# Fitting a minibinder to a response regulator receiver

The surface this binder covers, on a response regulator receiver from Saccharophagus degradans, is built from helices and their neighbouring loops. It offers a mix of aromatic and aliphatic side chains, several aspartates, and polar groups such as glutamine and lysine.

The target sequence is: MSVDKRFVVLIVDDDADDVFLARAAAQQAGIPVELISVENGDELYGFLNQKGRYAGVRRPDLILLDLNMPVIDGRQVLQELKQPDGEFRSIPIVVHTTSGSPDDVKFCYEAGANSYLVKSADFNQLKSAMDNLLKYWFVTVYHP

The starting design, a helical minibinder of 63 residues, is: SKLERQKELFKRLQGVWETLLEKYDAAREAGDERGARIYHNMQYDVALKLSAVKARIEEYRAQ

Predicted structure:
């Protein structure tokens, strides 16, 4: 894949501090990506359907999805995106959330999440996780 | 608690600042002026956020 073509990573998370930290980690990672964030399901749907201010923006190559959002539960978003025959089901989804609940982990993998990361309290751990995530999906494996 | 969450955020932001300093130093050593400017600007943004979080911590302690 050409180095000039940047992968698009979409962060779905309503916590501005977590978005800031994830952006800082990705900007320090070795794989350059375009980072876009949305705060809820309505913005996510607008982005994916290229509506309004998202007209002409490329479809994301990977989604980082938080579960705990106040308007629309990330679990519902995951189910909607991974529907059988759904338009967006081939986009890799990595859950990145504060929940370490075994029930949430099991639910997300059964619903079609590609991986599940618990948000770290330590920035160096977040930086390492982000670097590993980007290298795995955009260098190591064939991207769908 | 709100206080404990802000203390945790402050520590995470300090980590960001420290890693950016390492990147800035490396860019300067390599003669990469553009990279050094980028990391310096990011440190400035983090410093503003650190100041805001510190103010919230002091506010919660005063309750």
């Amino acid at each position: 894949m050409s180095v000039d073509k940047r992968f698009v990573v979409l962060i779905v998370d309503d916590d501005a501090d977590d978005v800031f930290l994830a952006r800082a980690a990705a900007q320090q990672a070795g794989i350059p990506v375009e980072l876009i964030s949305v705060e809820n399901g309505d913005e996510l749907y607008g982005f994916l359907n290229q509506k309004g201010r998202y007209a002409g923006v490329r479809r994301p190559d990977l989604i980082l999805l938080d579960l705990n959002m106040p308007v629309i539960d990330g679990r519902q978003v995951l189910q909607e995106l991974k529907q059988p025959d759904g338009e967006f089901r081939s986009i890799p989804i990595v859950v990145h959330t504060t929940s370490g609940s075994p029930d949430d982990v099991k639910f997300c993998y059964e619903a079609g999440a590609n991986s599940y990361l618990v948000k770290s309290a330590d920035f160096n751990q977040l930086k390492s996780a982000m670097d590993n995530l980007l290298k795995y999906w955009f260098v190591t494996v064939y991207h769908p | 608690s709100k206080l404990e969450r802000q203390k945790e955020l402050f520590k995470r932001l300090q980590g960001v600042w420290e890693t950016l300093l390492e990147k800035y130093d490396a860019a300067r050593e390599a003669g990469d002026e553009r990279g050094a400017r980028i990391y310096h600007n990011m440190q400035y943004d983090v410093a503003l956020k650190l100041s805001a979080v510190k103010a919230r911590i002091e506010e919660y302690r005063a309750q």

On the target, one helical stretch supplies D17, D18, F20, L21, A24, Q27 and Q28. A loop running through S120, A121 and D122 leads into a second, which supplies F123, N124 and K127.

Each mutant is made from the running best, initially the starting design, and compared with it. All structures and effects here are computed: a prediction, not an assay, decides each outcome.

1. With L13K introduced, the predicted affinity of the binder for the target falls. The replacement puts a charged lysine in place of a hydrophobic leucine on the binder's first helix. Neither version can be placed reliably on the target, so no contacts explain the drop. The starting design stays.

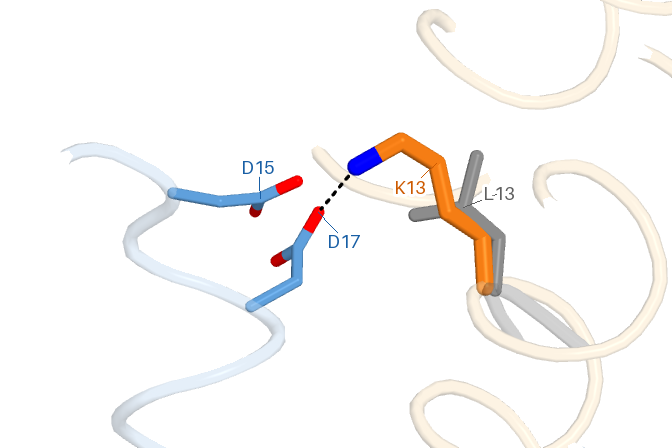
L13K near target D15 and D17, with the old binder laid onto the new pose, the old side chain gray, the new one orange and target residues blue. Each close-up shows one of several predicted models, with close polar atoms joined by dashes; the text follows the consensus of the predictions, so the two can differ.

2. The T19A mutant is expected to bind the target less avidly than the running best. Alanine lacks the hydroxyl and methyl groups that let threonine both hydrogen bond and pack. With the binding position still uncertain, it is unclear whether either loss is responsible. The binder keeps T19.

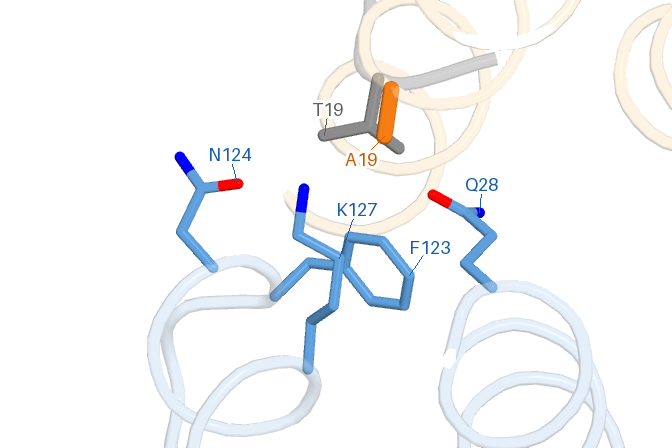
T19A, shown with target Q28, F123, N124 and K127.

3. G15A is likely a wash. The mutant does take up a defined position, with its new methyl group against target F123, whereas the starting design has none. That contact brings no clear predicted advantage, and the replacement is not carried forward.

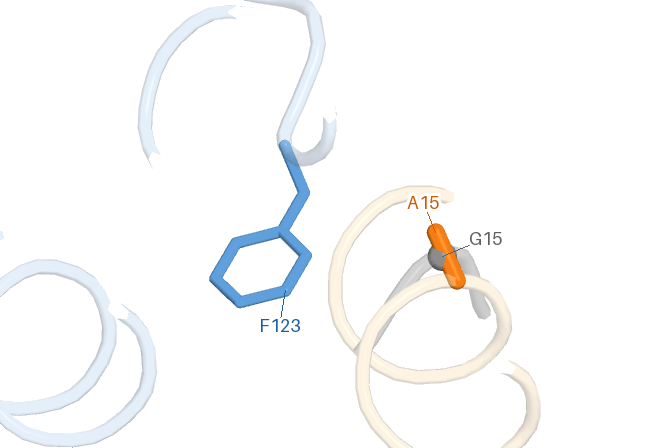
G15A beside target F123.

4. With T19V and K49A introduced together, modelled affinity drops. Valine keeps threonine's branched shape without its hydroxyl, while alanine removes a positive charge from the binder's second helix. There is no dependable placement before or after, and the two effects cannot be separated. Both replacements are dropped.

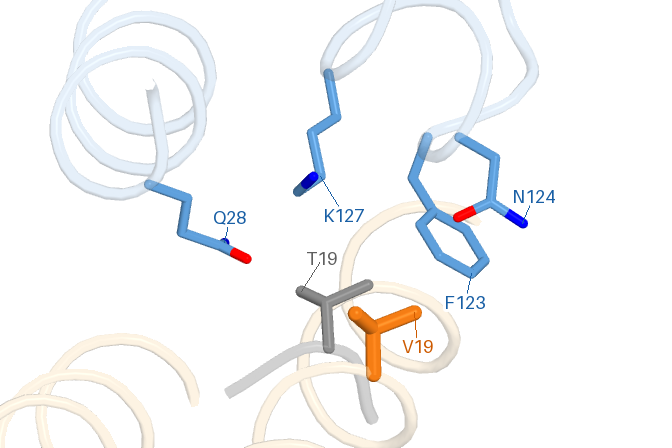
T19V among target Q28, F123, N124 and K127.

5. The E8T mutant is predicted to bind more avidly than the running best. The binder now has a defined position, in which T8, on the first helix, just grazes target A121. So light a contact hardly explains the gain; removing a negative charge near an aspartate-rich surface may matter more. This mutant becomes the running best.

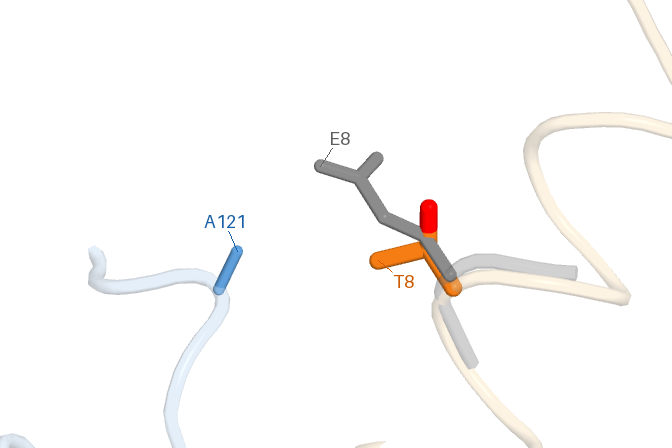
E8T next to target A121.

6. T19K is likely a major setback. In the running best, binder T19 hydrogen bonds to target Q28 and rests against target F123 and K127. With lysine there, the binder no longer docks convincingly. A long, positive side chain plausibly fits poorly in a snug site beside the target's own lysine, so T19 stays.

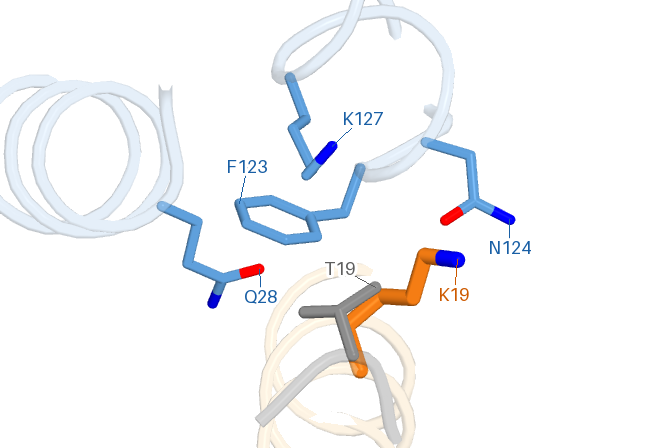
T19K with target Q28, F123, N124 and K127.

7. With L9V introduced, predicted affinity falls sharply. Binder L9 lies against target D17, while the valine mutant has no reliable placement. Valine is shorter and branches closer to the backbone, so it may both fall short of the target and suit the first helix less well. Leucine is retained.

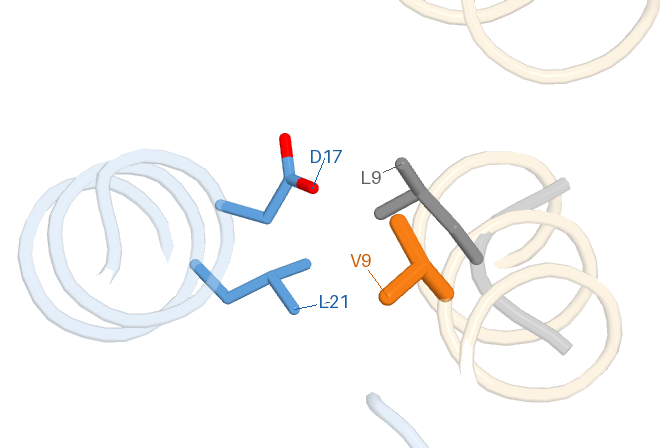
L9V alongside target D17 and L21.

8. The L13F mutant is expected to bind far more avidly than the running best. Leucine at this position touches only target F20, whereas phenylalanine reaches target D17, F20 and L21. The second helix also engages: binder D45 meets target F20, and binder K49 forms a salt bridge with target D17. The broad ring seems to fill space that leucine leaves open, helping both helices settle. L13F is carried forward.

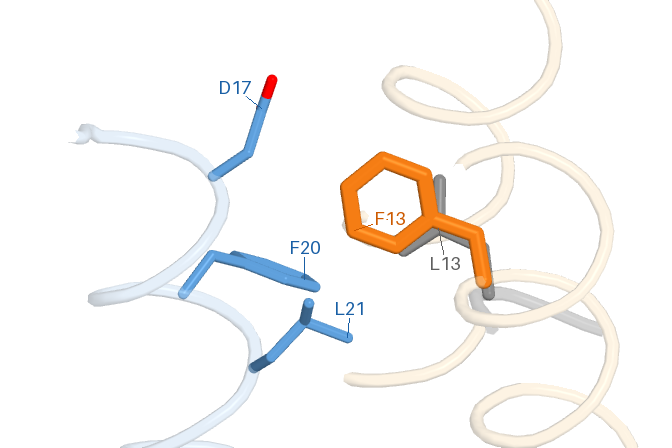
L13F, shown with target D17, F20 and L21.

9. R12M is likely an improvement. On the first helix, arginine forms a salt bridge with target D18 and leans on target L21 and A121. Methionine keeps that packing and extends it to target S120, D122 and L126, while binder R5 takes over the salt bridge. Further along, binder T19 shifts its hydrogen bond from target Q28 to K127, and binder L20 loses touch with target Q28. A flexible, nonpolar chain appears to suit this partly hydrophobic recess, and M12 joins the running best.

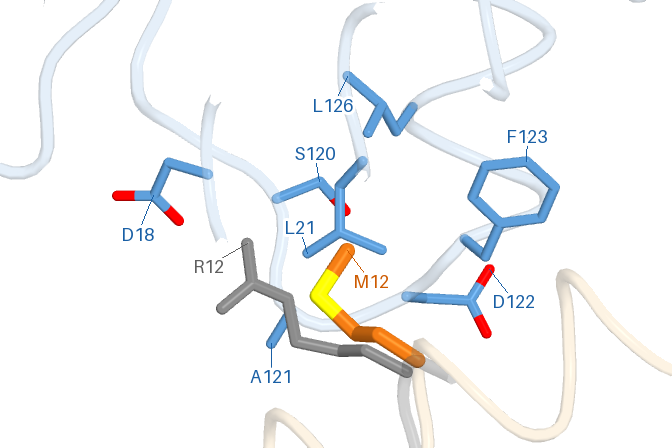
R12M among target D18, L21, S120, A121, D122, F123 and L126.

10. With D45E introduced, computed affinity holds steady. Both acids lie against target F20 from the second helix, so the extra methylene finds no new partner. Binder T19 switches its hydrogen bond from target K127 back to Q28, with no evident net benefit. The running best keeps D45.

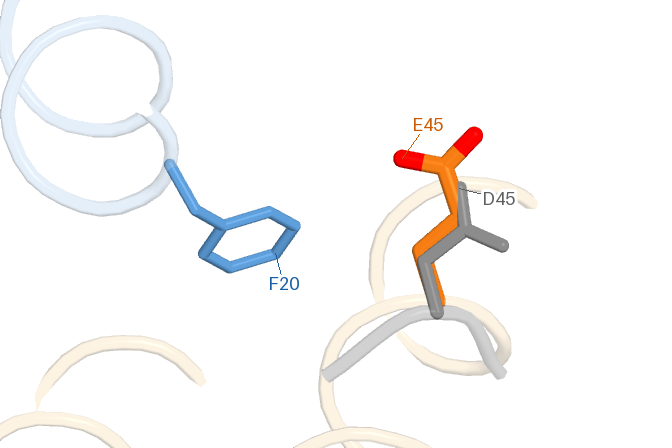
D45E beside target F20.

11. The V16M mutant is predicted to bind much less avidly than the running best. Valine, on the first helix, sits against target A24 and F123, and methionine reaches target F20 as well. However, binder T19 loses its packing with target Q28 and its hydrogen bond to target K127, and binder M42 leaves target Q27. The longer chain may prop that part of the interface open. V16 stays.

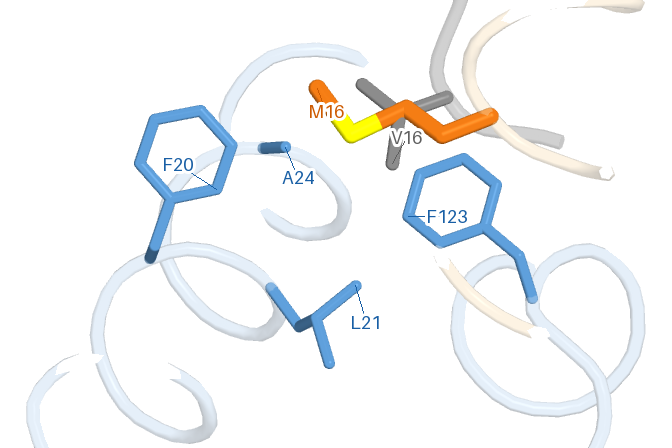
V16M with target F20, L21, A24 and F123.

12. V46E is likely a severe setback. Either side chain reaches target F20 from the second helix, but glutamate brings a charge to a nonpolar ring, where shedding water is probably costly. Binder V16, M42 and D45 also part from target A24, Q27 and F20, respectively. The replacement is discarded.

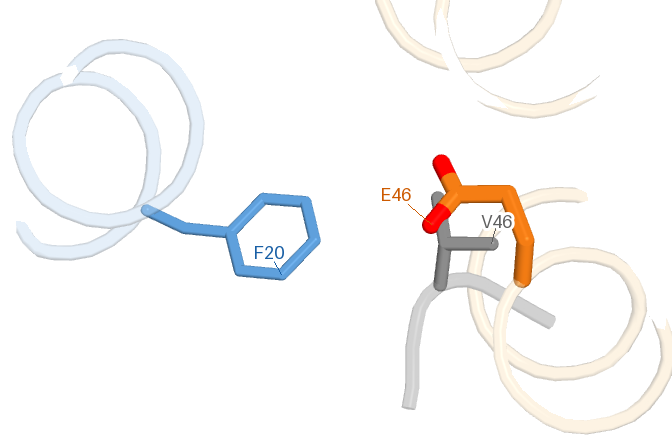
V46E next to target F20.

13. With M12F introduced, modelled affinity drops steeply. Phenylalanine still meets target L21, A121 and D122, and exchanges target S120 and L126 for F123, while binder T8 comes away from target A121. Unlike methionine or arginine, a rigid ring may be unable to bend to the shape of this recess. The binder keeps M12.

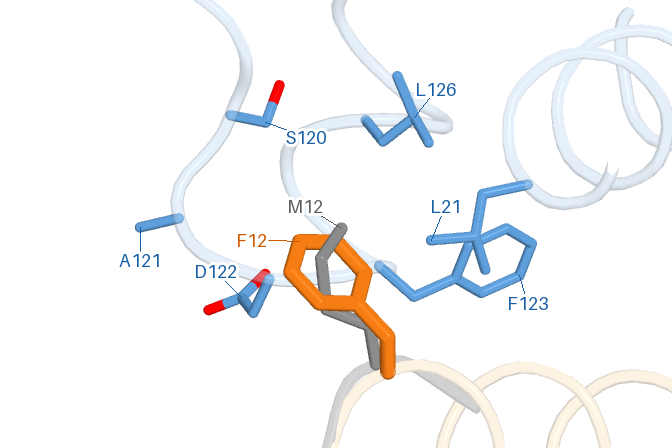
M12F among target L21, S120, A121, D122, F123 and L126.

14. The mutant carrying G15N and K23S is expected to bind more avidly than the running best. On the first helix, glycine only brushes target F123 and lysine only brushes target Q28. Now asparagine rests on that ring, and serine both packs against and hydrogen bonds to that glutamine. Target Q28 also regains a hydrogen bond from binder T19 and contact with binder L20.

The gain comes even though binder M12 leaves target S120 and L126, and binder R34 approaches the like-charged target R6. A closer fit around target Q28 and F123 may be the reason, but neither replacement can take the credit alone. Both are carried forward.

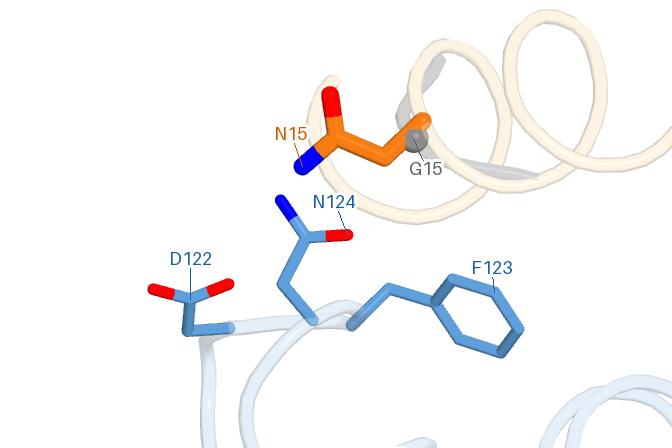
G15N, shown with target D122, F123 and N124.

15. L9A is likely a large setback. Leucine lies against target D17, but alanine makes no lasting contact. Binder R5 also loses its salt bridges to target D15 and D18, and binder V16 leaves target A24. Together with the valine result, this suggests that leucine's reach helps seat the helix on the acidic patch. L9 stays.

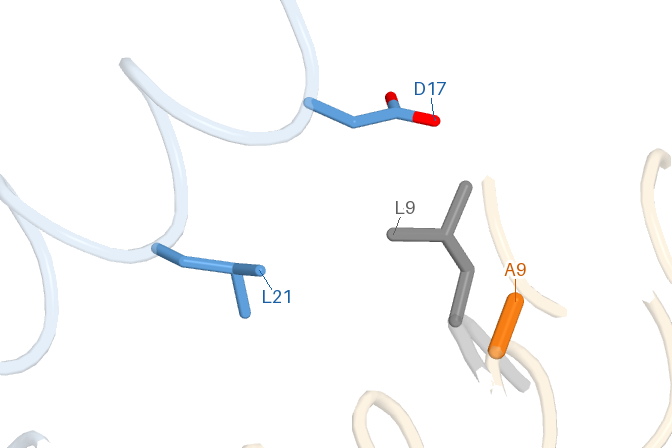
L9A alongside target D17 and L21.

16. With V16T and L20E introduced, predicted affinity falls. Threonine keeps valine's contact with target F123 but loses target A24. Glutamate only skims target A24 and Q28, where leucine packs against the latter. Binder S23 also loses its hydrogen bond to target Q28, and binder I38 leaves target Q27. Added polarity may loosen the packing, though the share of each replacement is unknown. Neither is kept.

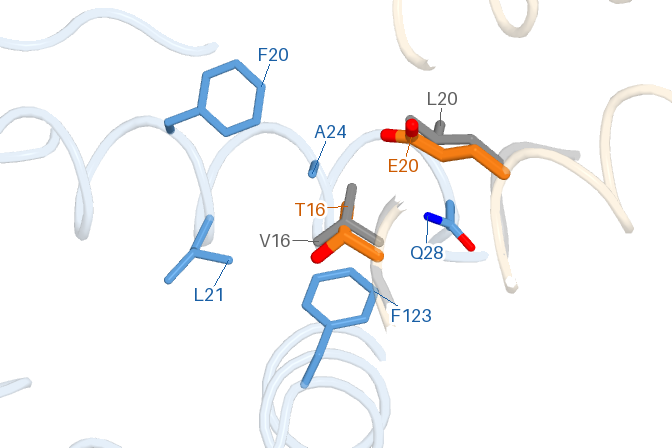
V16T and L20E with target F20, L21, A24, Q28 and F123.

17. The mutant combining L9N and M12F is predicted to bind far less avidly than the running best. Beforehand, binder L9 touches target D17, and binder M12 touches target L21, A121, D122 and F123. Afterwards, no reliable placement remains. M12F alone and shorter side chains at position 9 each fare badly in earlier mutants, so both replacements may contribute. The running best is unchanged.

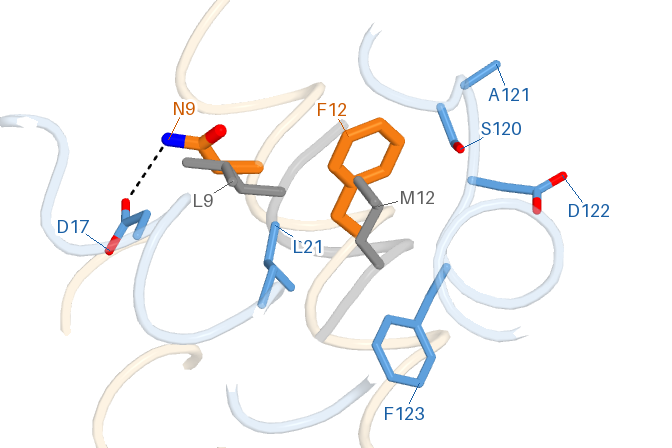
M12F and L9N among target D17, L21, S120, A121, D122 and F123.

The best design overall is mutant 14, which carries E8T, R12M, L13F, G15N and K23S. It has a confidently modelled interface and is predicted to bind far better than the starting design.

Its sequence is: SKLERQKTLFKMFQNVWETLLESYDAAREAGDERGARIYHNMQYDVALKLSAVKARIEEYRAQ

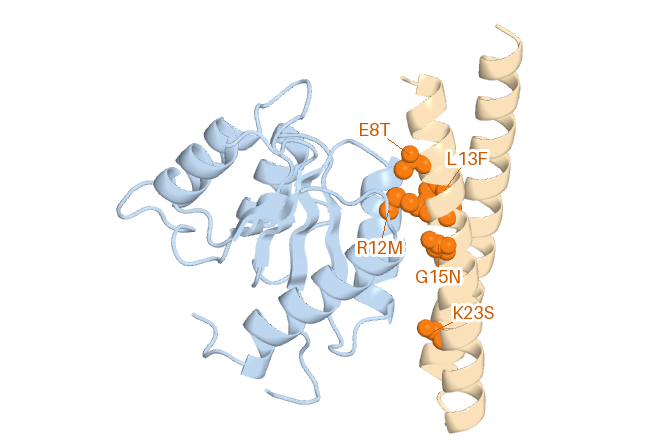
The whole final complex, with the target pale blue, the binder pale orange and side chains that differ from the start as orange spheres.

The predictions favor a binder that covers target F20, L21, A24 and F123 with nonpolar side chains of well-matched size. On the binder, that means an aromatic ring at 13, a flexible methionine at 12, and compact valines at 16 and 46. Leucine at 9, lying against target D17, is preferred to the shorter alternatives tried.

Around that core, the favored design meets target D15, D17 and D18 with binder R5, K49 and R56, and has a neutral threonine in place of an acid at 8. Toward the other end, binder T19 and S23 offer small hydroxyl side chains to target Q28, binder N15 rests on target F123, and binder I38, Y39 and M42 cover target Q27. Of these surrounding positions, only 8 and 19 have their preferred side chain supported by single replacements.

The predictions argue against lysine at binder positions 13 and 19, glutamate at 46, a shorter side chain at 9, a rigid ring at 12 and a longer chain at 16. They favor added bulk where it draws the rest of the interface in, as at 13, and disfavor it where a local contact comes at the expense of its neighbours.